# Shaping a nanobody against a Desulfoluna SCP-2 protein

The target is an SCP-2 sterol transfer family protein from Desulfoluna, and the binder is a 112-residue nanobody.

Target sequence: MNFFKRRLIEHRVKGAVGLINSRAMDLFLETLLSLMRFAFILDRDFRRNIEGFQGRYAFTSRDGRIAASALFDGSRMKVKNRAVDEADVTIVFKDGKALRRFLFSENPDIIKAILDNEISYTGNLNYLAKFAYMAKHLQLNFAS

Starting nanobody: EVQLVESGGGLVQAGGSLRLSCVASGINSSLKKMAWYRQPPGNERDWVATIYGRLIYYADSVKGRFTVSRDNAKNTLYLQMNSLEPEDTATYYCWDVKNDIWGQGTLVTVSS

Structure prediction before any mutation:
């Protein structure tokens, strides 16, 4: 956590807008993951759907500027501001703009994003489907 | 504690080739996720390529001309640059994304 933020800030003045956008999207992703964690705590039906679930999700970007993780250990969800090395699935965004387009889309669709070369992944596709279900519930709960 | 040293930069004519090296050293050094960036004179540092495990990604501007490879035995990351153009003139940096360590850079100048 320590030097990643500083290195992004130390880029050029012209890159400050890009840095702000990339930082905003990285922080926004971490915030959304934290809100999902709170939804896990507050919503009994949501909690029951993922109770006992173990899974390690890493989120990164092709240029390396996005890094976050969601870790499910069967009883809690943990959020980290780095991409863990041993993930069941790693989701790779093209860049911060691709992440922004995905998150602010009216109907985010991860399959379409993969087909459009905005997102790629490695690892177990079943974990990707599970995460998409959880993320859609978070978006609906806070949008309504 | 990880150190990265780039080399192989220099002056080359347009259409020419160069091979850059990035030697990693120190405790916990690895080549698992590494990137090449470049900073043209007076401009922002731009992404060039990333290697992540077996996956390799390239910026559109270099795709087909640049190739990333690594030699784990020598703990060295390579950037093969072919068909160089004057706009490829920049200081090239390698970045260990896991440890957030940058090398010192190596200057590539492409003359017309």
């Amino acid at each position: 956590m320590n030097f990643f933020k500083r290195r992004l800030i130390e880029h050029r003045v012209k890159g400050a807008v890009g840095l702000i956008n990339s930082r905003a999207m990285d922080l926004f992703l971490e915030t959304l993951l934290s809100l999902m964690r709170f939804a896990f705590i507050l919503d009994r039906d949501f909690r029951r759907n993922i109770e006992g679930f173990q899974g390690r999700y890493a989120f990164t970007s092709r240029d390396g500027r996005i890094a976050a993780s969601a870790l499910f250990d069967g009883s809690r969800m943990k959020v980290k501001n780095r991409a863990v090395d041993e993930a069941d699935v790693t989701i790779v965004f093209k860049d911060g703009k691709a992440l922004r387009r995905f998150l602010f889309s009216e109907n985010p669709d991860i399959i379409k994003a993969i087909l459009d070369n905005e997102i790629s992944y490695t690892g177990n596709l079943n974990y990707l489907a599970k995460f998409a279900y959880m993320a859609k519930h978070l978006q609906l709960n806070f949008a309504s | 504690e990880v150190q990265l040293v780039e080399s192989g930069g220099g002056l080359v004519q347009a259409g020419g080739s160069l091979r850059l090296s990035c030697v990693a050293s120190g405790i916990n050094s690895s080549l698992k996720k590494m990137a090449w960036y470049r900073q043209p004179p007076g401009n922002e540092r731009d992404w060039v390529a990333t290697i992540y495990g077996r996956l390799i990604y390239y910026a559109d501007s270099v795709k087909g001309r640049f190739t990333v490879s690594r030699d784990n035995a020598k703990n060295t990351l390579y950037l093969q640059m072919n068909s160089l153009e004057p706009e490829d003139t920049a200081t090239y940096y390698c970045w260990d994304v896991k440890n957030d360590i940058w090398g010192q850079g190596t200057l590539v100048t492409v003359s017309s």

Numbering runs sequentially along each chain, without an antibody scheme. The target's site includes strand residues A58, T60, S61, T90, V92 and S120 to T122, the loops R62 to R65 and R82 to E86, and helix residue L19.

All structures and binding outcomes here come from computation, with none measured. Each step makes one or more substitutions in the current lead, the best design so far, which is replaced only by a variant predicted to bind better.

## Step 1: N to K at position 28

Binder N28, in CDR1, has no stable contact with the target. The variant shows essentially unchanged predicted binding, so N28 stays. Lysine finds no lasting partner either, which probably explains the indifference.

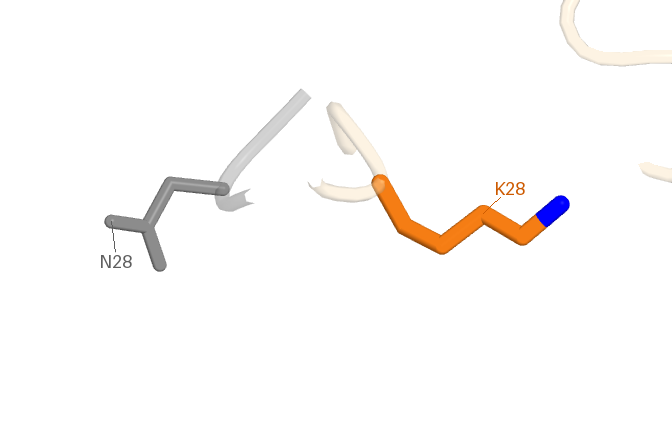
N to K at position 28, with no target residue near enough to draw; close-ups show old side chains in gray, new ones in orange and target residues in blue. Dashes in these pictures mark polar contacts in a single prediction; a bond that most other predictions lack is treated as absent in the text.

## Step 2: Y to L at position 52

Binder Y52, in CDR2, only grazes target T90. The variant is predicted to bind about as tightly as the current lead and is not adopted. The pose shifts, with leucine brushing target T60, S61 and V92. Binder K33 trades its hydrogen bond to target T60 for one to the A83 backbone and a salt bridge with D85, so gains may offset losses.

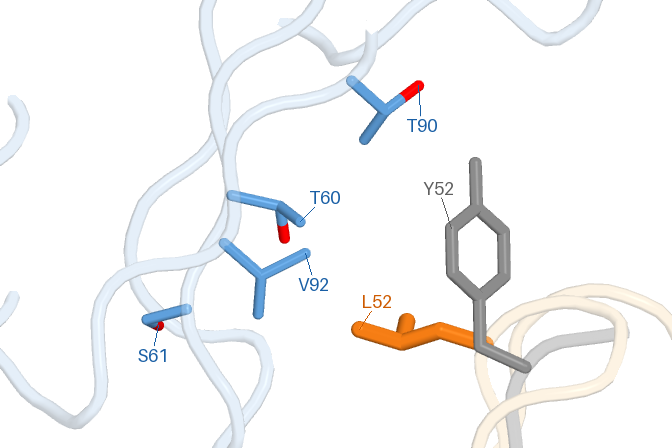
Y to L at position 52, with target T60, S61, T90 and V92.

## Step 3: K to A at position 32, Y to A at position 57

Binder K32, in CDR1, lightly contacts target D85. Binder Y57, in CDR2, rests against target R62 and V92 and hydrogen-bonds to S120. The binding prediction for the pair is a large loss, and the variant cannot be placed reliably. Removing the aromatic ring is a plausible cause, but the two effects are not separated.

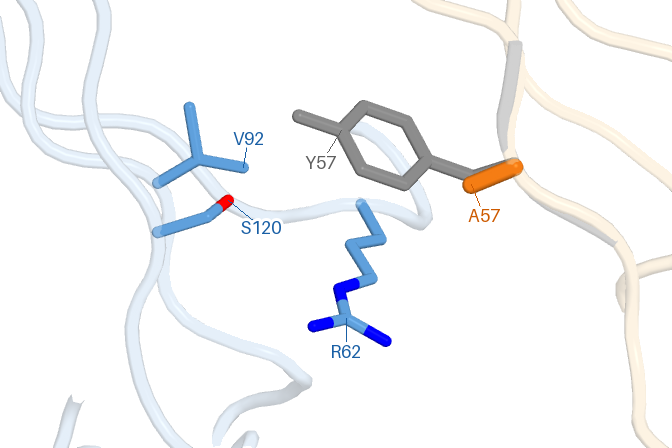
Y to A at position 57, overlaid on the earlier pose with target R62, V92 and S120.

## Step 4: W to K at position 95

Binder W95, in CDR3, lies against target G64. The substitution hurts modelled binding badly, leaving no dependable pose. Glycine exposes the loop's backbone, which a broad, flat ring probably covers better than a flexible, charged chain.

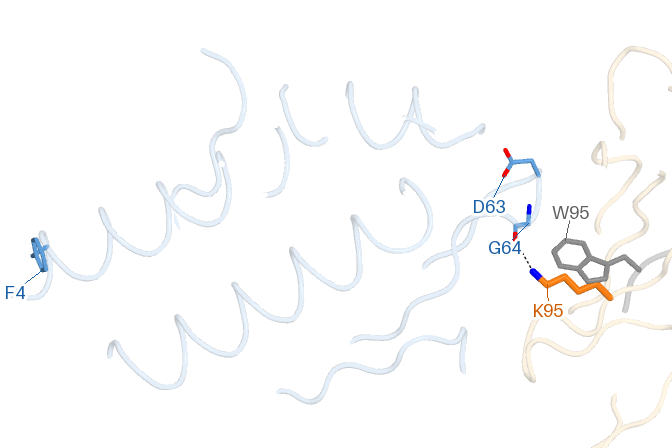
W to K at position 95, with target F4, D63 and G64.

## Step 5: L to P at position 55

Binder L55, in CDR2, sits against target T122. Proline appears to improve predicted binding, and this variant becomes the current lead. The T122 contact survives while the pose shifts. Binder Y52 now hydrogen-bonds to target T60, and binder K33 leaves T60 to bond with the A83 backbone and form a salt bridge with D85.

Proline restricts the backbone and may hold CDR2 in a favorable shape. K33 makes the same switch in step 2 without a net benefit, so that alone is an unlikely explanation.

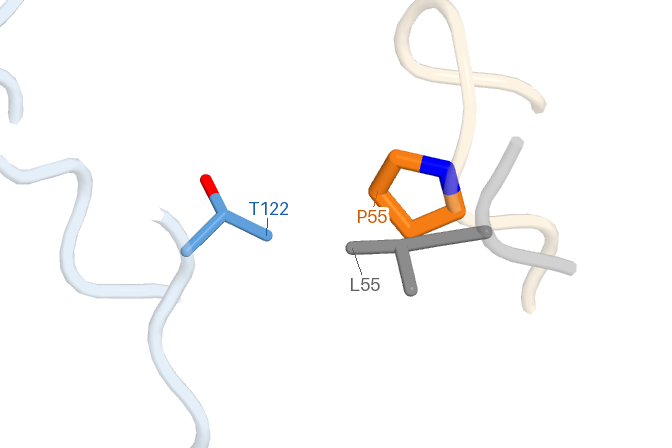
L to P at position 55, with target T122.

## Step 6: Y to F at position 57, K to A at position 98

Binder Y57 contacts target R62 and V92 and hydrogen-bonds to S120, while binder K98, in CDR3, forms a salt bridge with target D85. This variant is a keeper, predicted to bind better, and both substitutions enter the current lead.

F57 lies against target R62, V92 and S120, and A98 against V84 and D85. Binder S30 gains a hydrogen bond to target D85. Binder K33 gives up its A83 hydrogen bond and D85 salt bridge, instead resting on A83 and bonding to T90. The small alanine may let this target loop settle closer, though neither substitution can be credited alone.

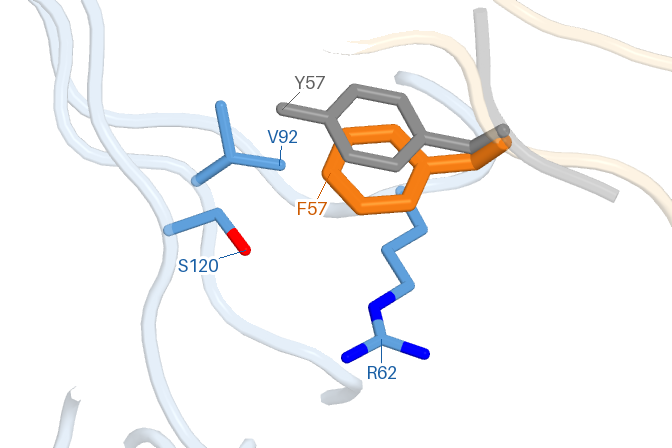
Y to F at position 57, with target R62, V92 and S120.

## Step 7: Y to F at position 52, F to R at position 57

Binder Y52 now nestles among target T60, S61, R62 and V92, hydrogen-bonding to T60 and the backbone of S61 and G64. Binder F57 covers target R62, V92 and S120. The variant shows far poorer predicted binding and has no trustworthy pose. Position 52 loses its hydroxyl, and the new arginine may repel target R62; either could contribute.

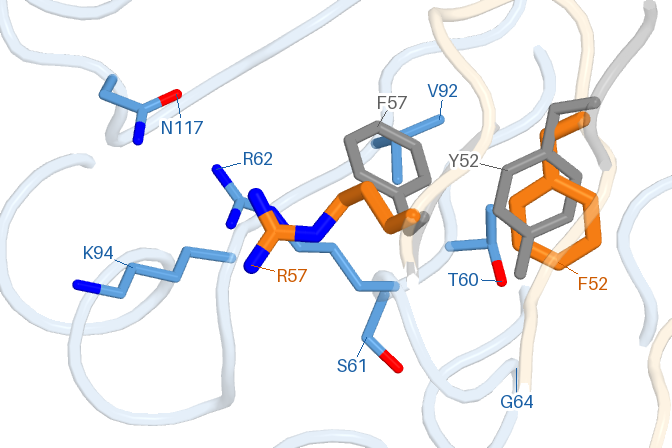
Y to F at position 52 and F to R at position 57, overlaid on the earlier pose with target T60, S61, R62, G64, V92, K94 and N117.

## Step 8: T to M at position 50

Binder T50, in CDR2, hydrogen-bonds to the backbone of target R62. The variant is predicted to bind far less tightly than the current lead, and its placement is uncertain. Methionine lacks the hydroxyl and is probably too long for this space.

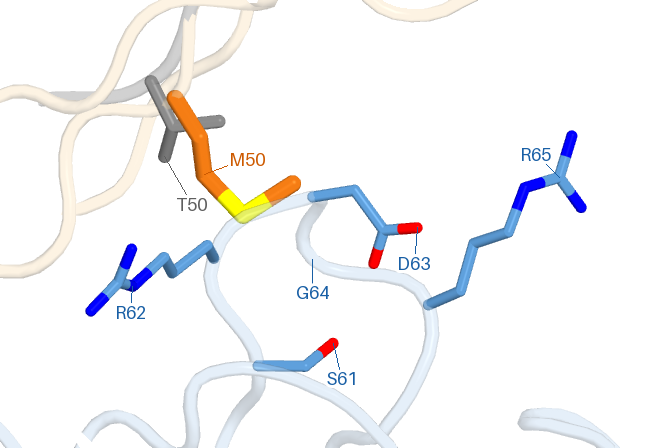
T to M at position 50, overlaid on the earlier pose with target S61 to R65.

## Step 9: Y to L at position 52

The substitution from step 2 returns, with binder Y52 bonded to target T60, S61 and G64. The binding prediction is a large loss. Leucine retains only the packing against target V92, while binder K33 loses its bond to target T90 and binder A98 its contact with target V84.

Context likely explains the difference: in step 2, the tyrosine has little contact to lose. A neutral result need not hold once the lead changes.

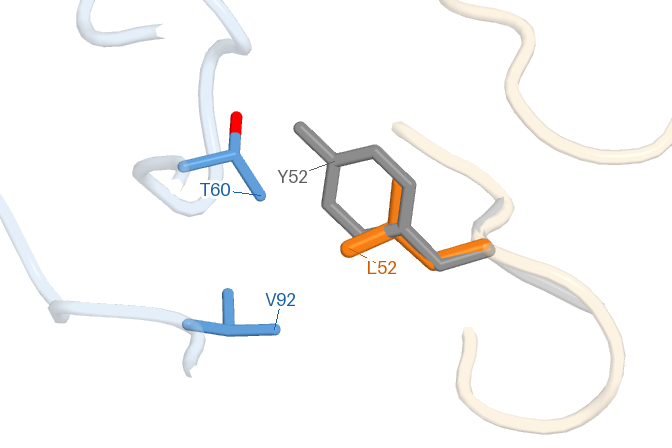
Y to L at position 52, with the old binder overlaid on the new pose beside target T60 and V92.

## Step 10: Y to K at position 52

Binder Y52 offers a ring and a hydroxyl to the target surface around T60. Lysine severely hurts computed binding, and no convincing pose emerges. It can donate hydrogen bonds, but its flexible, charged chain probably cannot reproduce the tyrosine's fit.

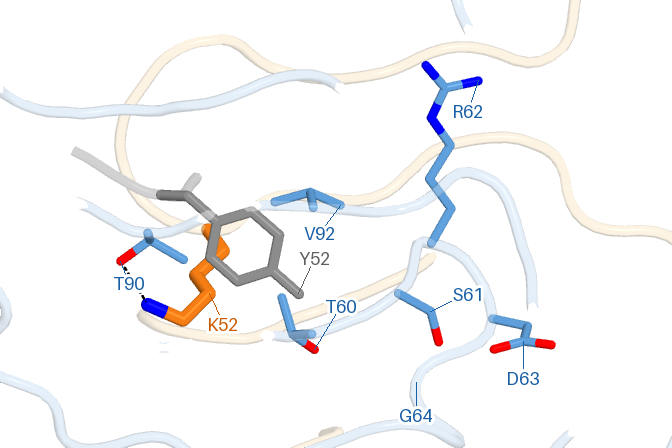
Y to K at position 52, with target T60 to G64, T90 and V92.

## Step 11: R to T at position 54, A to Y at position 98

Binder R54, in CDR2, skims target T122, and binder A98 sits against target V84 and D85. The pair appears to impair predicted binding. T54 has no persistent contact, and Y98 lies against target R82 instead.

Binder Y37 gains a hydrogen bond to target R65, but binder S30 and K33 lose the contacts acquired in step 6, with K33 reverting to its previous bonds. Bulk at position 98 may displace the target loop, although position 54 could share the blame.

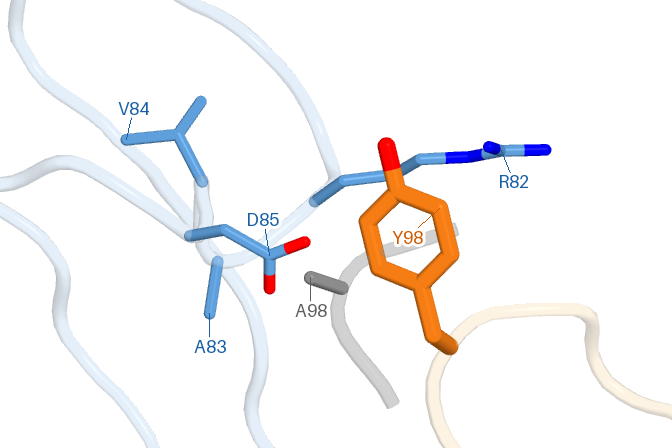
A to Y at position 98, with target R82 to D85.

## Step 12: K to F at position 33, V to L at position 97

Binder K33, in CDR1, lies along target A83 and T90, hydrogen-bonding to T90 and the backbone of V84 and D85. Binder V97, in CDR3, just reaches target G64. This variant is one to drop, with far worse predicted binding and no reliable pose. Losing lysine's bonds is a plausible cause, but this step cannot apportion the damage.

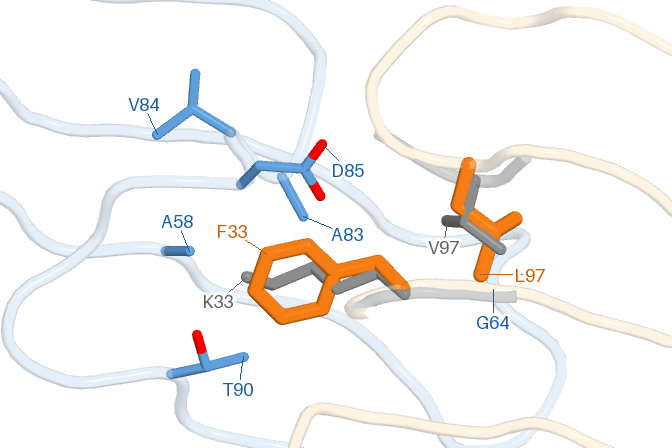
K to F at position 33 and V to L at position 97, overlaid on the earlier pose with target A58, G64, A83 to D85 and T90.

## Step 13: V to P at position 97

Binder V97 makes only glancing contact with target G64. The variant shows much poorer modelled binding and cannot be positioned with confidence. So slight a contact does not explain the result; proline may distort the CDR3 backbone.

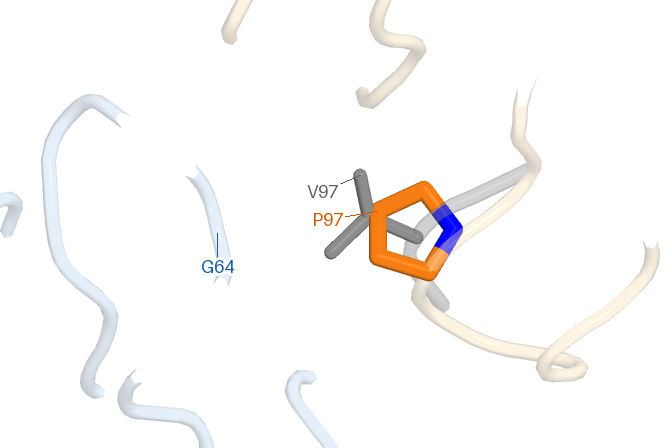
V to P at position 97, overlaid on the earlier pose with target G64.

## Step 14: Y to F at position 52

This substitution removes only the hydroxyl of binder Y52, a residue hydrogen-bonded to target T60, S61 and G64. The variant is expected to bind far less tightly than the current lead. Phenylalanine still rests against target T60, R62 and V92, but the hydrogen bonds are gone. Ring packing alone thus seems insufficient here.

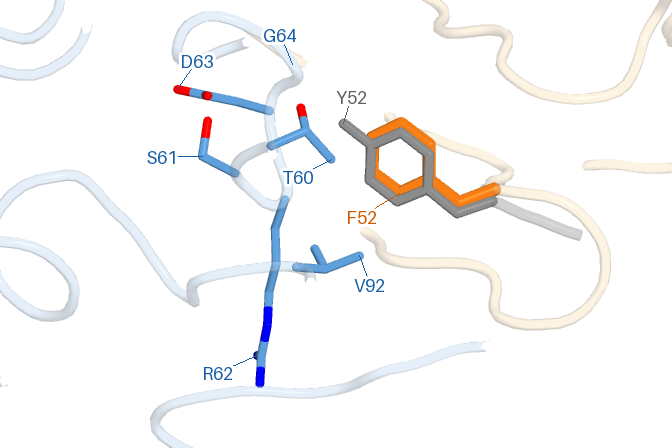
Y to F at position 52, with target T60 to G64 and V92.

## Step 15: K to F at position 33

Binder K33, which bonds to target T90 and the V84 and D85 backbone, now changes alone. The predicted result is a large loss of binding, with no settled pose. Phenylalanine's side chain cannot donate those bonds and may crowd the loop. This substitution could account for step 12, leaving the effect of leucine at position 97 unknown.

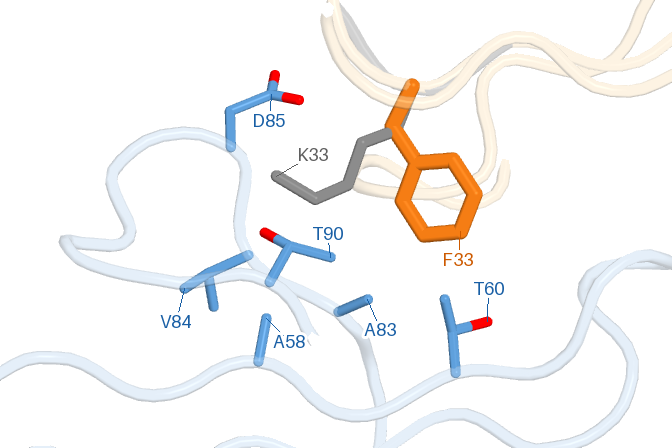
K to F at position 33, overlaid on the earlier pose with target A58, T60, A83 to D85 and T90.

## Step 16: T to S at position 50

Binder T50 holds the target R62 backbone through a hydrogen bond. Serine helps predicted binding and joins the current lead. It preserves that bond, while binder Y37 and the backbone of binder R45 gain hydrogen bonds to target R65. Binder Y52 exchanges its bond to target T60 for one to the R62 backbone, and binder A98 loses contact with target V84.

Shedding a methyl group while keeping the hydroxyl may let the target loop sit closer, a reading consistent with the methionine result.

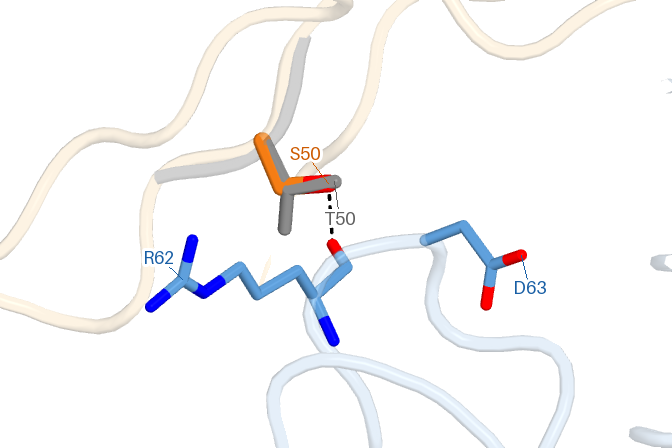
T to S at position 50, with the old binder overlaid on the new pose beside target R62 and D63.

## Step 17: N to K at position 28

Binder N28 still lacks a regular partner on the target. Lysine appears to have no appreciable effect on predicted binding and is not kept. It brushes target D85, probably too lightly for the opposite charges to matter.

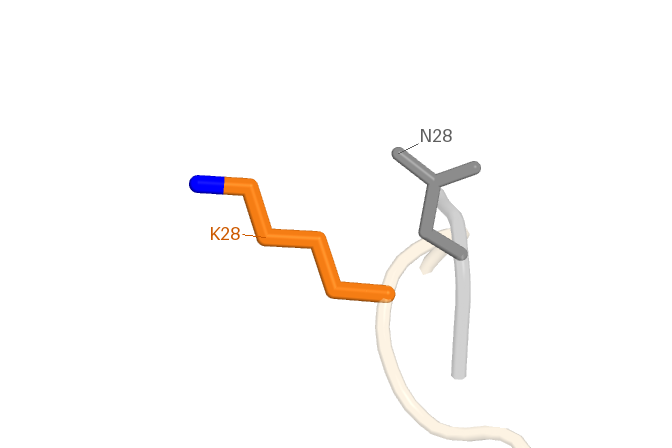
N to K at position 28, with no target residue near enough to draw.

## Step 18: Y to T at position 52

Binder Y52 rests against target T60, R62 and V92 and hydrogen-bonds to the backbone of S61, R62 and G64. The variant is dropped, since it is predicted to bind far worse. Its pose is unresolved. Threonine has a hydroxyl but is probably too short to deliver it to the same place.

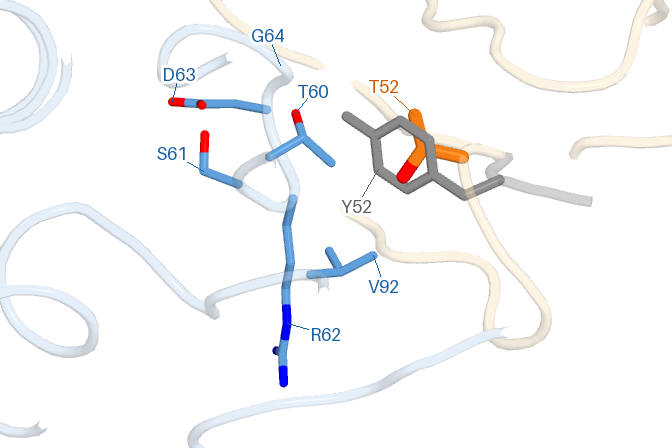
Y to T at position 52, overlaid on the earlier pose with target T60 to G64 and V92.

## The resulting design

The best design is the lead from step 16, predicted to bind far better than the start and modelled with a confident interface. It carries T to S at position 50, L to P at position 55, Y to F at position 57 and K to A at position 98.

Final nanobody: EVQLVESGGGLVQAGGSLRLSCVASGINSSLKKMAWYRQPPGNERDWVASIYGRPIFYADSVKGRFTVSRDNAKNTLYLQMNSLEPEDTATYYCWDVANDIWGQGTLVTVSS

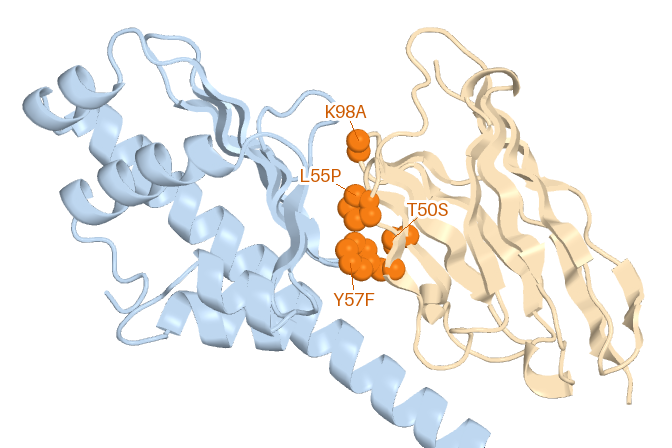
The final complex, with the target in pale blue, the binder in pale orange and side chains that differ from the start as orange spheres.

## What this target wants from a binder

The predictions favor hydrogen bonds to the target's loop backbones, supported by close packing. At the target's R62 to R65 loop, they favor tyrosine at binder position 52 for its reach and hydroxyl, a small serine at 50, and tryptophan at 95 over target G64. Binder framework residues Y37, R45 and W47 also contact this loop, though no step varies them.

At the target's R82 to E86 loop, the predictions favor lysine at binder position 33 as a hydrogen-bond donor. Alanine at binder position 98 is favored jointly with phenylalanine at 57, which covers target R62, V92 and S120. Proline suits binder position 55, beside target T122.

In the binder, the predictions argue against replacing Y52 once it is engaged, and against methionine at 50, phenylalanine at 33, lysine at 95 and proline at 97. Alanine or arginine at 57 and tyrosine at 98 also look unfavorable, although that evidence comes only from paired substitutions.